Swapping side chains on a nanobody against a putative methyltransferase

Our target was a putative methyltransferase from Ilumatobacter.

Here is the target sequence: MPQGLRVAESPTGAGRGVFATQPFAAGDEIERCPMLIAEEGNEEELEAGAVGYVFGWGDGQTALALGYGSLYNHSYSPNATTLETKDELVITATRDIAVGEEIYINYMGTAQEGVWFEVLD

And here is the starting nanobody, numbered sequentially rather than by an antibody scheme: QVQLVESGGGLVQAGGSLTLSCVASGRTSSRYIIGWFRQAPGKEREFVAAILLSYGITNYADSVKGRFTISRDDAKNTVYLQMNSLKPEETAVYYCAARYPGPGIDKPTRYRYWGQGTQVTVSS

In silico complex, binder last:
């Protein structure tokens, strides 16, 4: 179970979200989420089993983020960012996050918007 | 799997406008991001704009902000790219592509499904 986090209904109306139960400082790792990566040809099966809570991963792959990784909501002014490793989604604070604050990432990030990273081996 | 078909390309004078369409068929999903890319001869594919279908959330390349608008019509399973104030250097084949949410929205290799492309030619 991810430490310092809880899942609750988001006041934004986006359904459930991930909330801090401890403070995080800018640069802190919030969560390291293992990725369940679909084998080629099984992408639609993974999506159906995960009720649509999937990510695009690597070069055209589809993956489910474990832990709370698939539950973080979107903001254009997020307080966290993601780093993709070979098989993990790493959530990192981009500014100080108070207890009780919802944690957001940018679903539509580009390389020019800063904090989205290429997969690292 | 989803099939994507672009249309609406053609010849337009500089300063003119053109609307491209991307029609999705097959196994569509409201969770797809639909992106537009363009490729001029001898150049790499360049990100233009994207829309997340479920929320209507958009992103634009800096070079097109304020001139291009991406939108959707859910009833027709169609995404539109309205291009205004077109410049000769925007002559290219325009592609639509689909992926699930994730980082690297501007990276062509992150998109799983691609259309065949439609030619846009902007004359001076």
């Amino acid at each position: 179970m991810p430490q310092g986090l809880r899942v609750a209904e988001s006041p934004t109306g986006a359904g459930r979200g991930v909330f801090a139960t401890q403070p995080f400082a800018a640069g802190d790792e919030i969560e390291r989420c293992p990725m369940l990566i679909a084998e080629e040809g099984n992408e639609e099966e993974l999506e159906a089993g995960a009720v649509g809570y999937v990510f695009g991963w690597g070069d055209g792959q589809t993956a489910l983020a474990l832990g709370y990784g698939s539950l973080y909501n979107h903001s254009y002014s997020p307080n966290a960012t993601t780093l993709e490793t070979k098989d993990e989604l790493v959530i990192t604070a981009t500014r100080d996050i108070a207890v009780g604050e919802e944690i957001y990432i940018n679903y539509m990030g580009t390389a020019q918007e800063g904090v989205w990273f290429e997969v690292l081996d | 799997q989803v099939q994507l078909v672009e249309s609406g390309g053609g010849l337009v004078q500089a300063g003119g406008s053109l609307t491209l369409s991307c029609v999705a068929s097959g196994r569509t999903s409201s969770r797809y991001i639909i992106g537009w890319f363009r490729q001029a001869p001898g150049k790499e594919r360049e990100f233009v704009a994207a829309i997340l279908l479920s929320y209507g959330i958009t992103n634009y390349a800096d070079s097109v902000k304020g001139r291009f608008t991406i939108s959707r019509d859910d009833a027709k399973n169609t995404v539109y790219l309205q291009m205004n104030s077109l410049k000769p250097e925007e002559t290219a084949v325009y592609y639509c592509a689909a992926r699930y949410p994730g980082p690297g929205i501007d990276k062509p290799t992150r998109y799983r499904y691609w259309g065949q492309g439609t030619q846009v030619t902007v004359s001076s």

Structures and outcomes alike were computed, so each verdict came from a prediction and none from an assay.

We begin in the binder's CDR3 with Y100→G, which was predicted to be harmless. The tyrosine had hydrogen-bonded to target E47 and rested against V54, F55 and T62, whereas glycine only grazed V54. Meanwhile, CDR1 picked up contacts: its R27 and S29 met target V51, and its R31 bonded to the backbone of target S70. Those gains may have offset the missing ring. We kept the starting design.

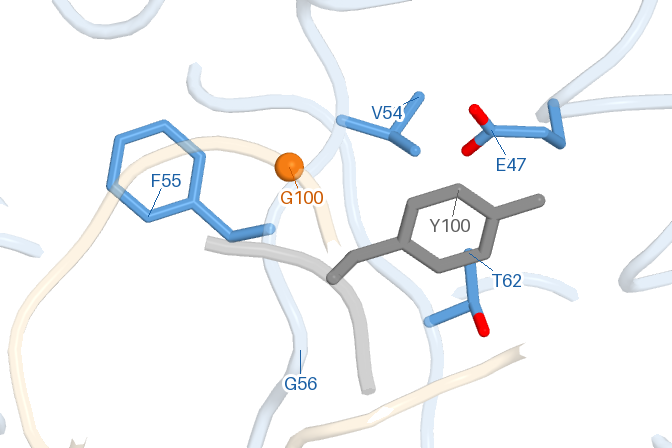
Y100→G beside target E47, V54, F55 and T62, with the old side chain in gray, the new one in orange and target residues in blue. Dashes in these pictures mark polar contacts in a single prediction; a bond that most other predictions lack is treated as absent in the text.

The second trial, D106→Y, also in CDR3, came out neutral in the prediction. Aspartate had touched target T110 and bonded to the backbone of A111; tyrosine lay against E113 instead. The pose shifted, bringing binder Y55 onto target H74 and Y107 while breaking hydrogen bonds to Y76, M108 and G109. It looked like an even trade, and the swap was left behind.

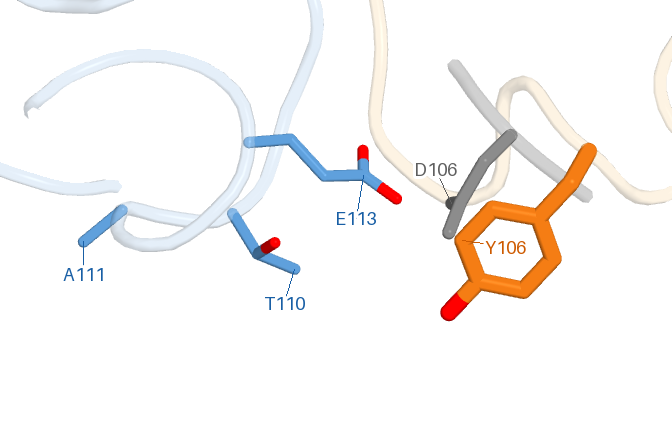
D106→Y, shown with target T110, A111 and E113.

Next came G102→K in the same loop, and this was expected to hurt. Glycine had made only glancing contact with target F55 and Y107. With lysine, the binder could not be placed reliably, so we had no new contacts to interpret. Perhaps the loop needed glycine's small size or its backbone freedom. The starting design stayed.

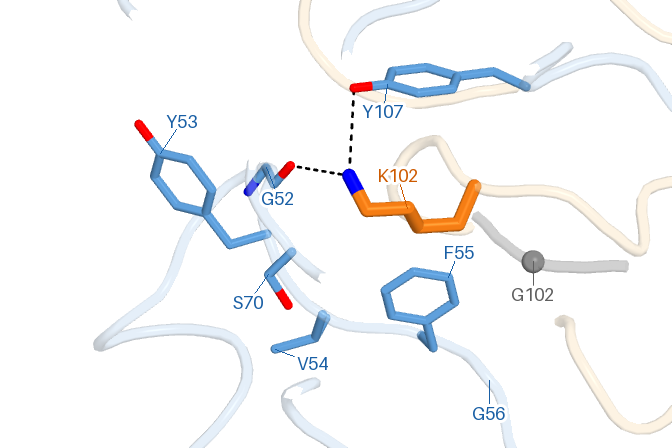
G102→K near target F55, G56 and Y107.

Trial four returned to position 100 with Y100→W, a swap predicted to be beneficial. Like tyrosine, tryptophan offered both an aromatic face and a hydrogen-bond donor. It kept the bond to target E47 and the packing against V54 and F55, and reached G52 in place of T62. Binder R112 also gained a salt bridge to target E47, although hydrogen bonds to target Y76, M108 and G109 were lost. The broader ring may have fitted this patch better, and the variant became the best design so far.

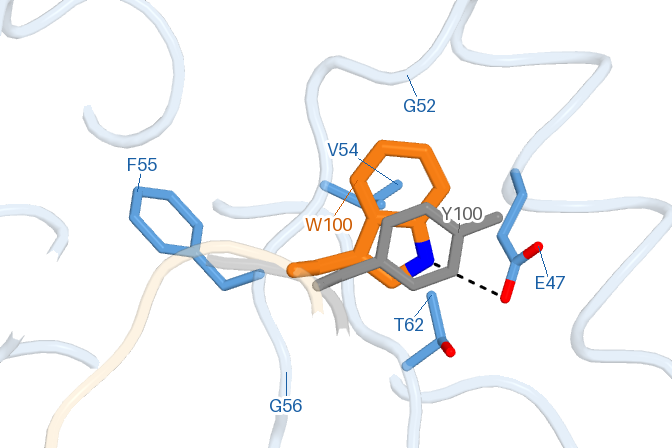
Y100→W among target E47, G52, V54, F55 and T62.

On that background, Y113→K at the end of CDR3 was expected to make little difference. Tyrosine's hydrogen bond to target E47 gave way to a salt bridge between lysine and target E44. A positive charge made chemical sense beside this acidic helix, but the binder's neighboring R112 lost its own salt bridge to target E43, which may have canceled any gain. Tyrosine stayed.

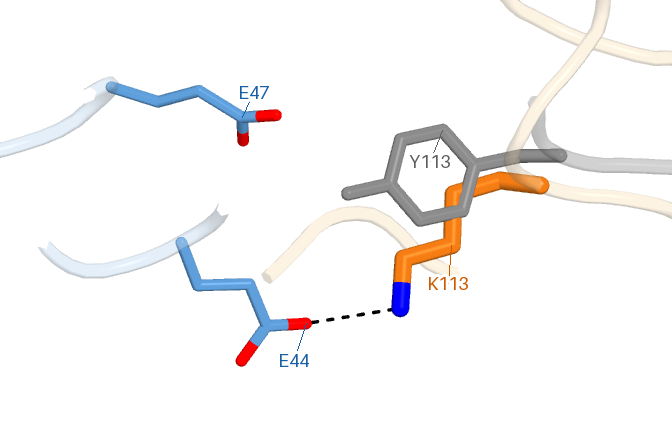
Y113→K alongside target E44 and E47.

The sixth trial took us to CDR2, where I57→P was predicted to be helpful. Isoleucine had leaned on target Y76 and M108. In a shifted pose, proline met target L120, and the backbone at binder positions 56 and 57 hydrogen-bonded to target Y76, while binder T58 took up contact with target M108. Because proline restricts the backbone, it plausibly favored a loop shape suited to this surface. It joined W100 in the best design so far.

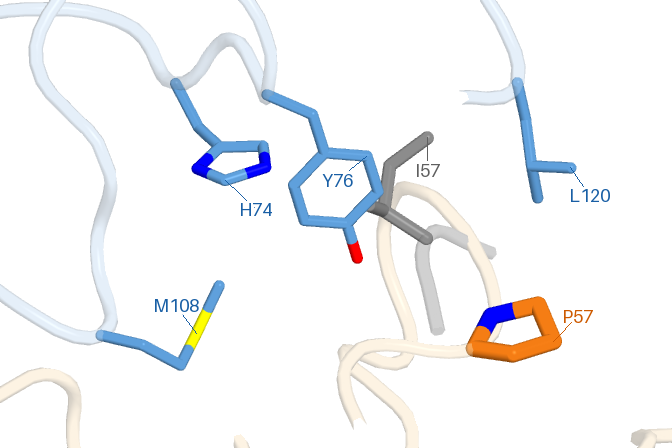
I57→P with target H74, Y76, M108 and L120.

Back in CDR3, the prediction for P101→K was that it would be deleterious. Proline had sat against target F55 and Y107, with a backbone hydrogen bond to G56. Lysine kept all of that and added bonds to the target backbone at G52, Y53 and V54. However, binder R31 lost its bond to target V54. Lysine may have competed with that arginine, or the loop may have missed proline's stiffness, so added bonds were a poor guide here. We kept proline.

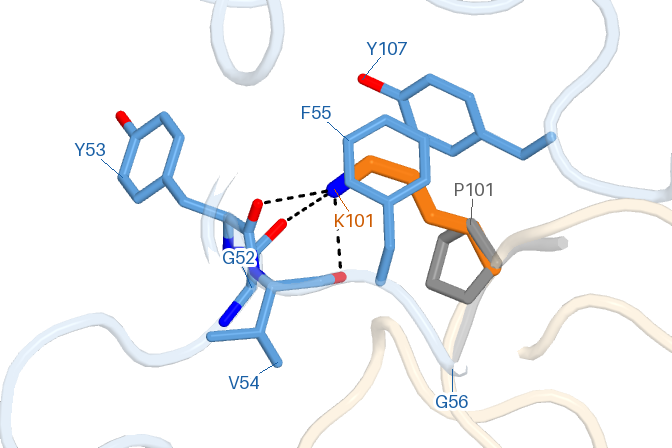
P101→K beside the target stretch from G52 to G56 and Y107.

Trial eight, G102→I, was predicted to be very harmful. In the best design so far, this glycine made a backbone-to-backbone hydrogen bond with target Y107. The isoleucine variant yielded no trustworthy arrangement of the complex. A branched side chain would probably be hard to fit where the chains approached so closely, and the swap was dropped.

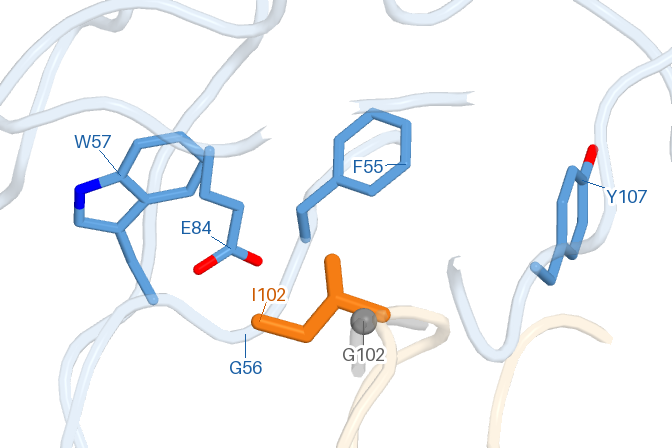
G102→I laid onto the earlier design's pose, with target F55, W57, E84 and Y107.

Then W100→Y put the original residue back, with an effect predicted to be neutral. Tyrosine covered the same target residues as tryptophan, E47, G52, V54 and F55, though without the hydrogen bond to E47. Binder R31 gained a bond to target Y107, possibly in compensation. Tryptophan's earlier advantage therefore seemed to depend on context, having faded with P57 present. The best design so far retained W100.

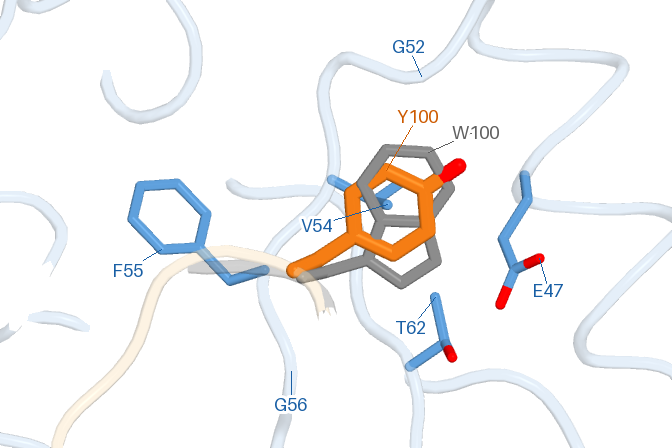
W100→Y among target E47, G52, V54 and F55.

In trial ten, P101→M was expected to hurt badly. Proline had supplied packing against target F55 and Y107 and the backbone bond to G56, but methionine gave no dependable pose to compare. Since a flexible nonpolar chain had now fared poorly as well as a charged one, the likelier requirement was proline's compact, constrained shape. Proline remained.

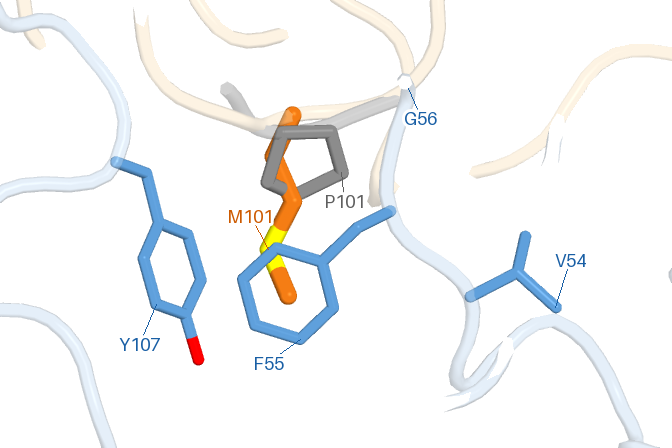
P101→M near target V54, F55, G56 and Y107.

Two residues along, P103→Q was predicted to be strongly beneficial. This proline had simply rested against target E84. Glutamine kept that contact, touched G109, and hydrogen-bonded to both the side chains and the backbones of target T82 and T110. Its own backbone also bonded to target E84, presumably through the amide hydrogen that proline lacks. We can infer that glutamine, able both to donate and to accept hydrogen bonds, satisfied a polar site that had been underused. The best design so far now carried P57, W100 and Q103.

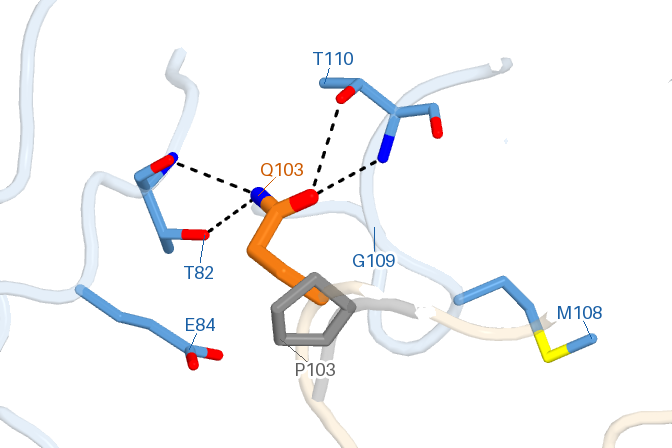
P103→Q with target T82, E84, G109 and T110.

The twelfth trial was P101→W, and it was predicted to be highly deleterious. Tryptophan preserved the contacts with target F55, G56 and Y107, bonded to the backbone of V54, and reached the target's I105. But the pose moved: binder R31 lost its bonds to target G52 and V54, and binder F47 came away from target V115. Making room for the large ring apparently cost more than it brought, and we stayed with proline.

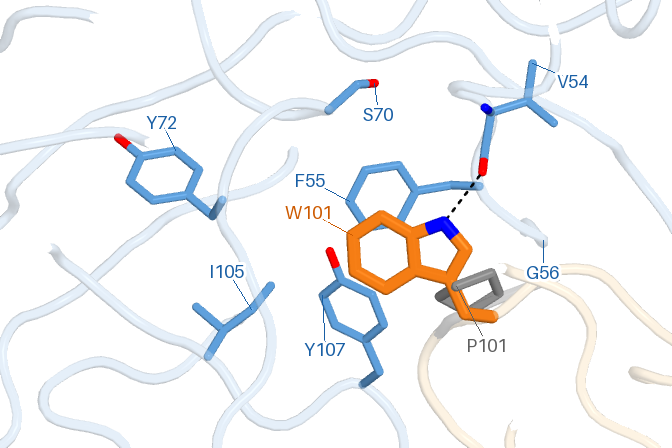
P101→W among target V54, F55, G56, I105 and Y107.

Over in CDR1, R31→V was expected to hurt. Arginine had lain along target G52 and Y53 and hydrogen-bonded to the backbone of G52 and V54. Valine touched target G52 and Y107, but its short nonpolar side chain could not replace those bonds, and binder W100 also lost contact with target G52. This suggested that the exposed target backbone favored a long hydrogen-bond donor. Arginine was retained.

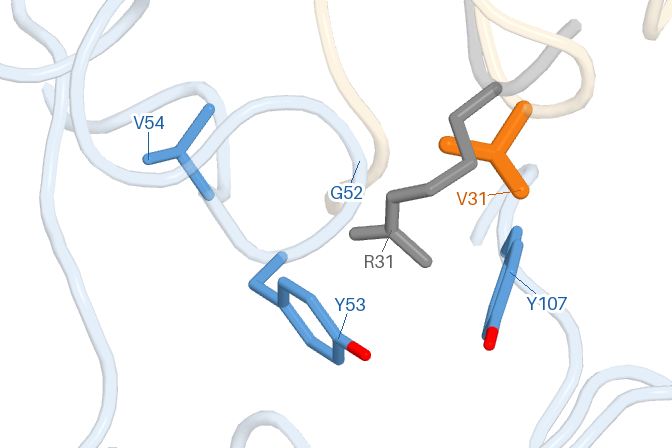
R31→V beside target G52, Y53, V54 and Y107.

For trial fourteen, the swap was G102→F, predicted to be severely harmful. Where glycine had allowed the backbone bond to target Y107, phenylalanine left the binder's placement uncertain. Charged, branched and aromatic replacements had now all done this, which pointed to a lack of room, or to a backbone shape that glycine adopts most easily. Glycine kept its place.

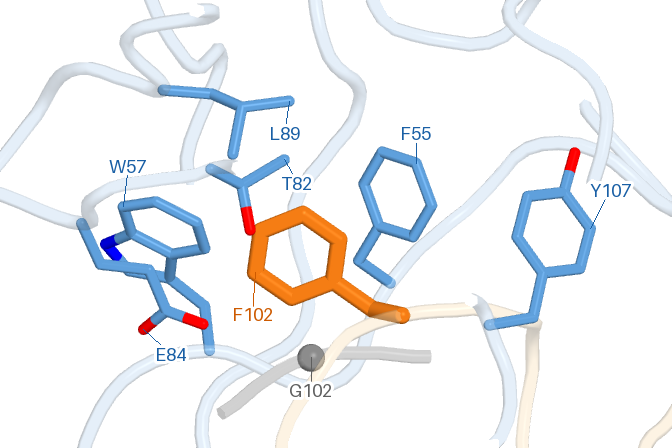
G102→F near target F55, W57, E84 and Y107.

We returned to CDR2 with P57→L, which was predicted to be harmful. Leucine left target L120 for Y76 and M108, the partners isoleucine had once used. The backbone bond to target Y76 passed from binder G56 to Y55, and the binder's framework residues Y60 and D62 lost their backbone bonds to target W116 and G114. Proline's value may thus have lain in aligning the neighboring chain with the target's C-terminal stretch. The swap was not kept.

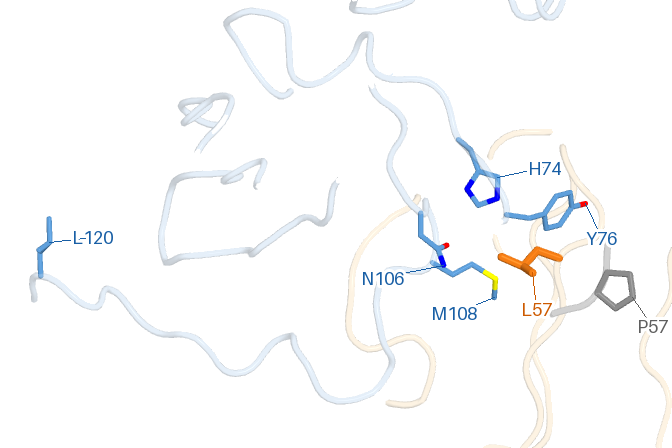
P57→L with target H74, Y76, M108 and L120.

Next door, G56→E was predicted to be harmless. Glycine's backbone hydrogen bond to target Y76 disappeared, and glutamate settled against target L120 without forming a salt bridge. One contact seemed to stand in for the other, so this glycine looked more replaceable than the one at 102. With nothing gained, the best design so far was unchanged.

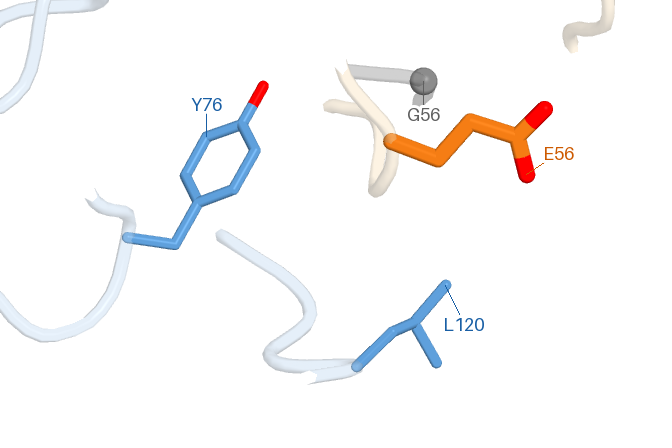
G56→E alongside target Y76 and L120.

That left I57→P/Y100→W/P103→Q as the overall best, with a confidently modeled interface and predicted binding far better than at the start.

Here is its sequence: QVQLVESGGGLVQAGGSLTLSCVASGRTSSRYIIGWFRQAPGKEREFVAAILLSYGPTNYADSVKGRFTISRDDAKNTVYLQMNSLKPEETAVYYCAARWPGQGIDKPTRYRYWGQGTQVTVSS

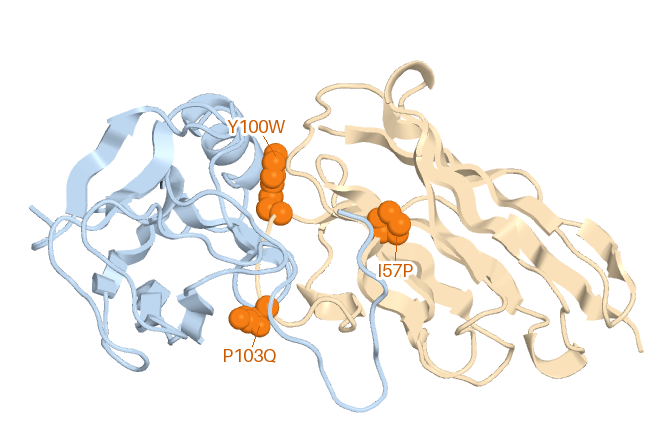
The whole final complex, with the target in pale blue, the binder in pale orange and the side chains that differ from the start as orange spheres.

So what did this target want from a binder? Above all, the predictions favored a particular run of side chains at binder positions 100 to 103. An aromatic ring suited 100, against target E47, V54 and F55, though this position was forgiving: tyrosine matched tryptophan later on, and even glycine was tolerated at the start. Position 101 called for proline against target F55 and Y107, and 102 for glycine beside the target backbone. At 103, glutamine reaching target T82, E84 and T110 brought the largest predicted gain.

Around that core, the predictions favored arginine at binder position 31, bonding to the target backbone at G52 and V54, and proline at 57, with the adjoining framework paired along target G114 and W116. Binder R110 and R112 supplied salt bridges to target glutamates, though neither was tested by a swap. Binder positions 56, 106 and 113 each tolerated the one alternative tried. The things to avoid, by these predictions, were a bulky side chain at 102, a long or large one at 101, a short nonpolar one at 31, and a branched aliphatic one in place of proline at 57.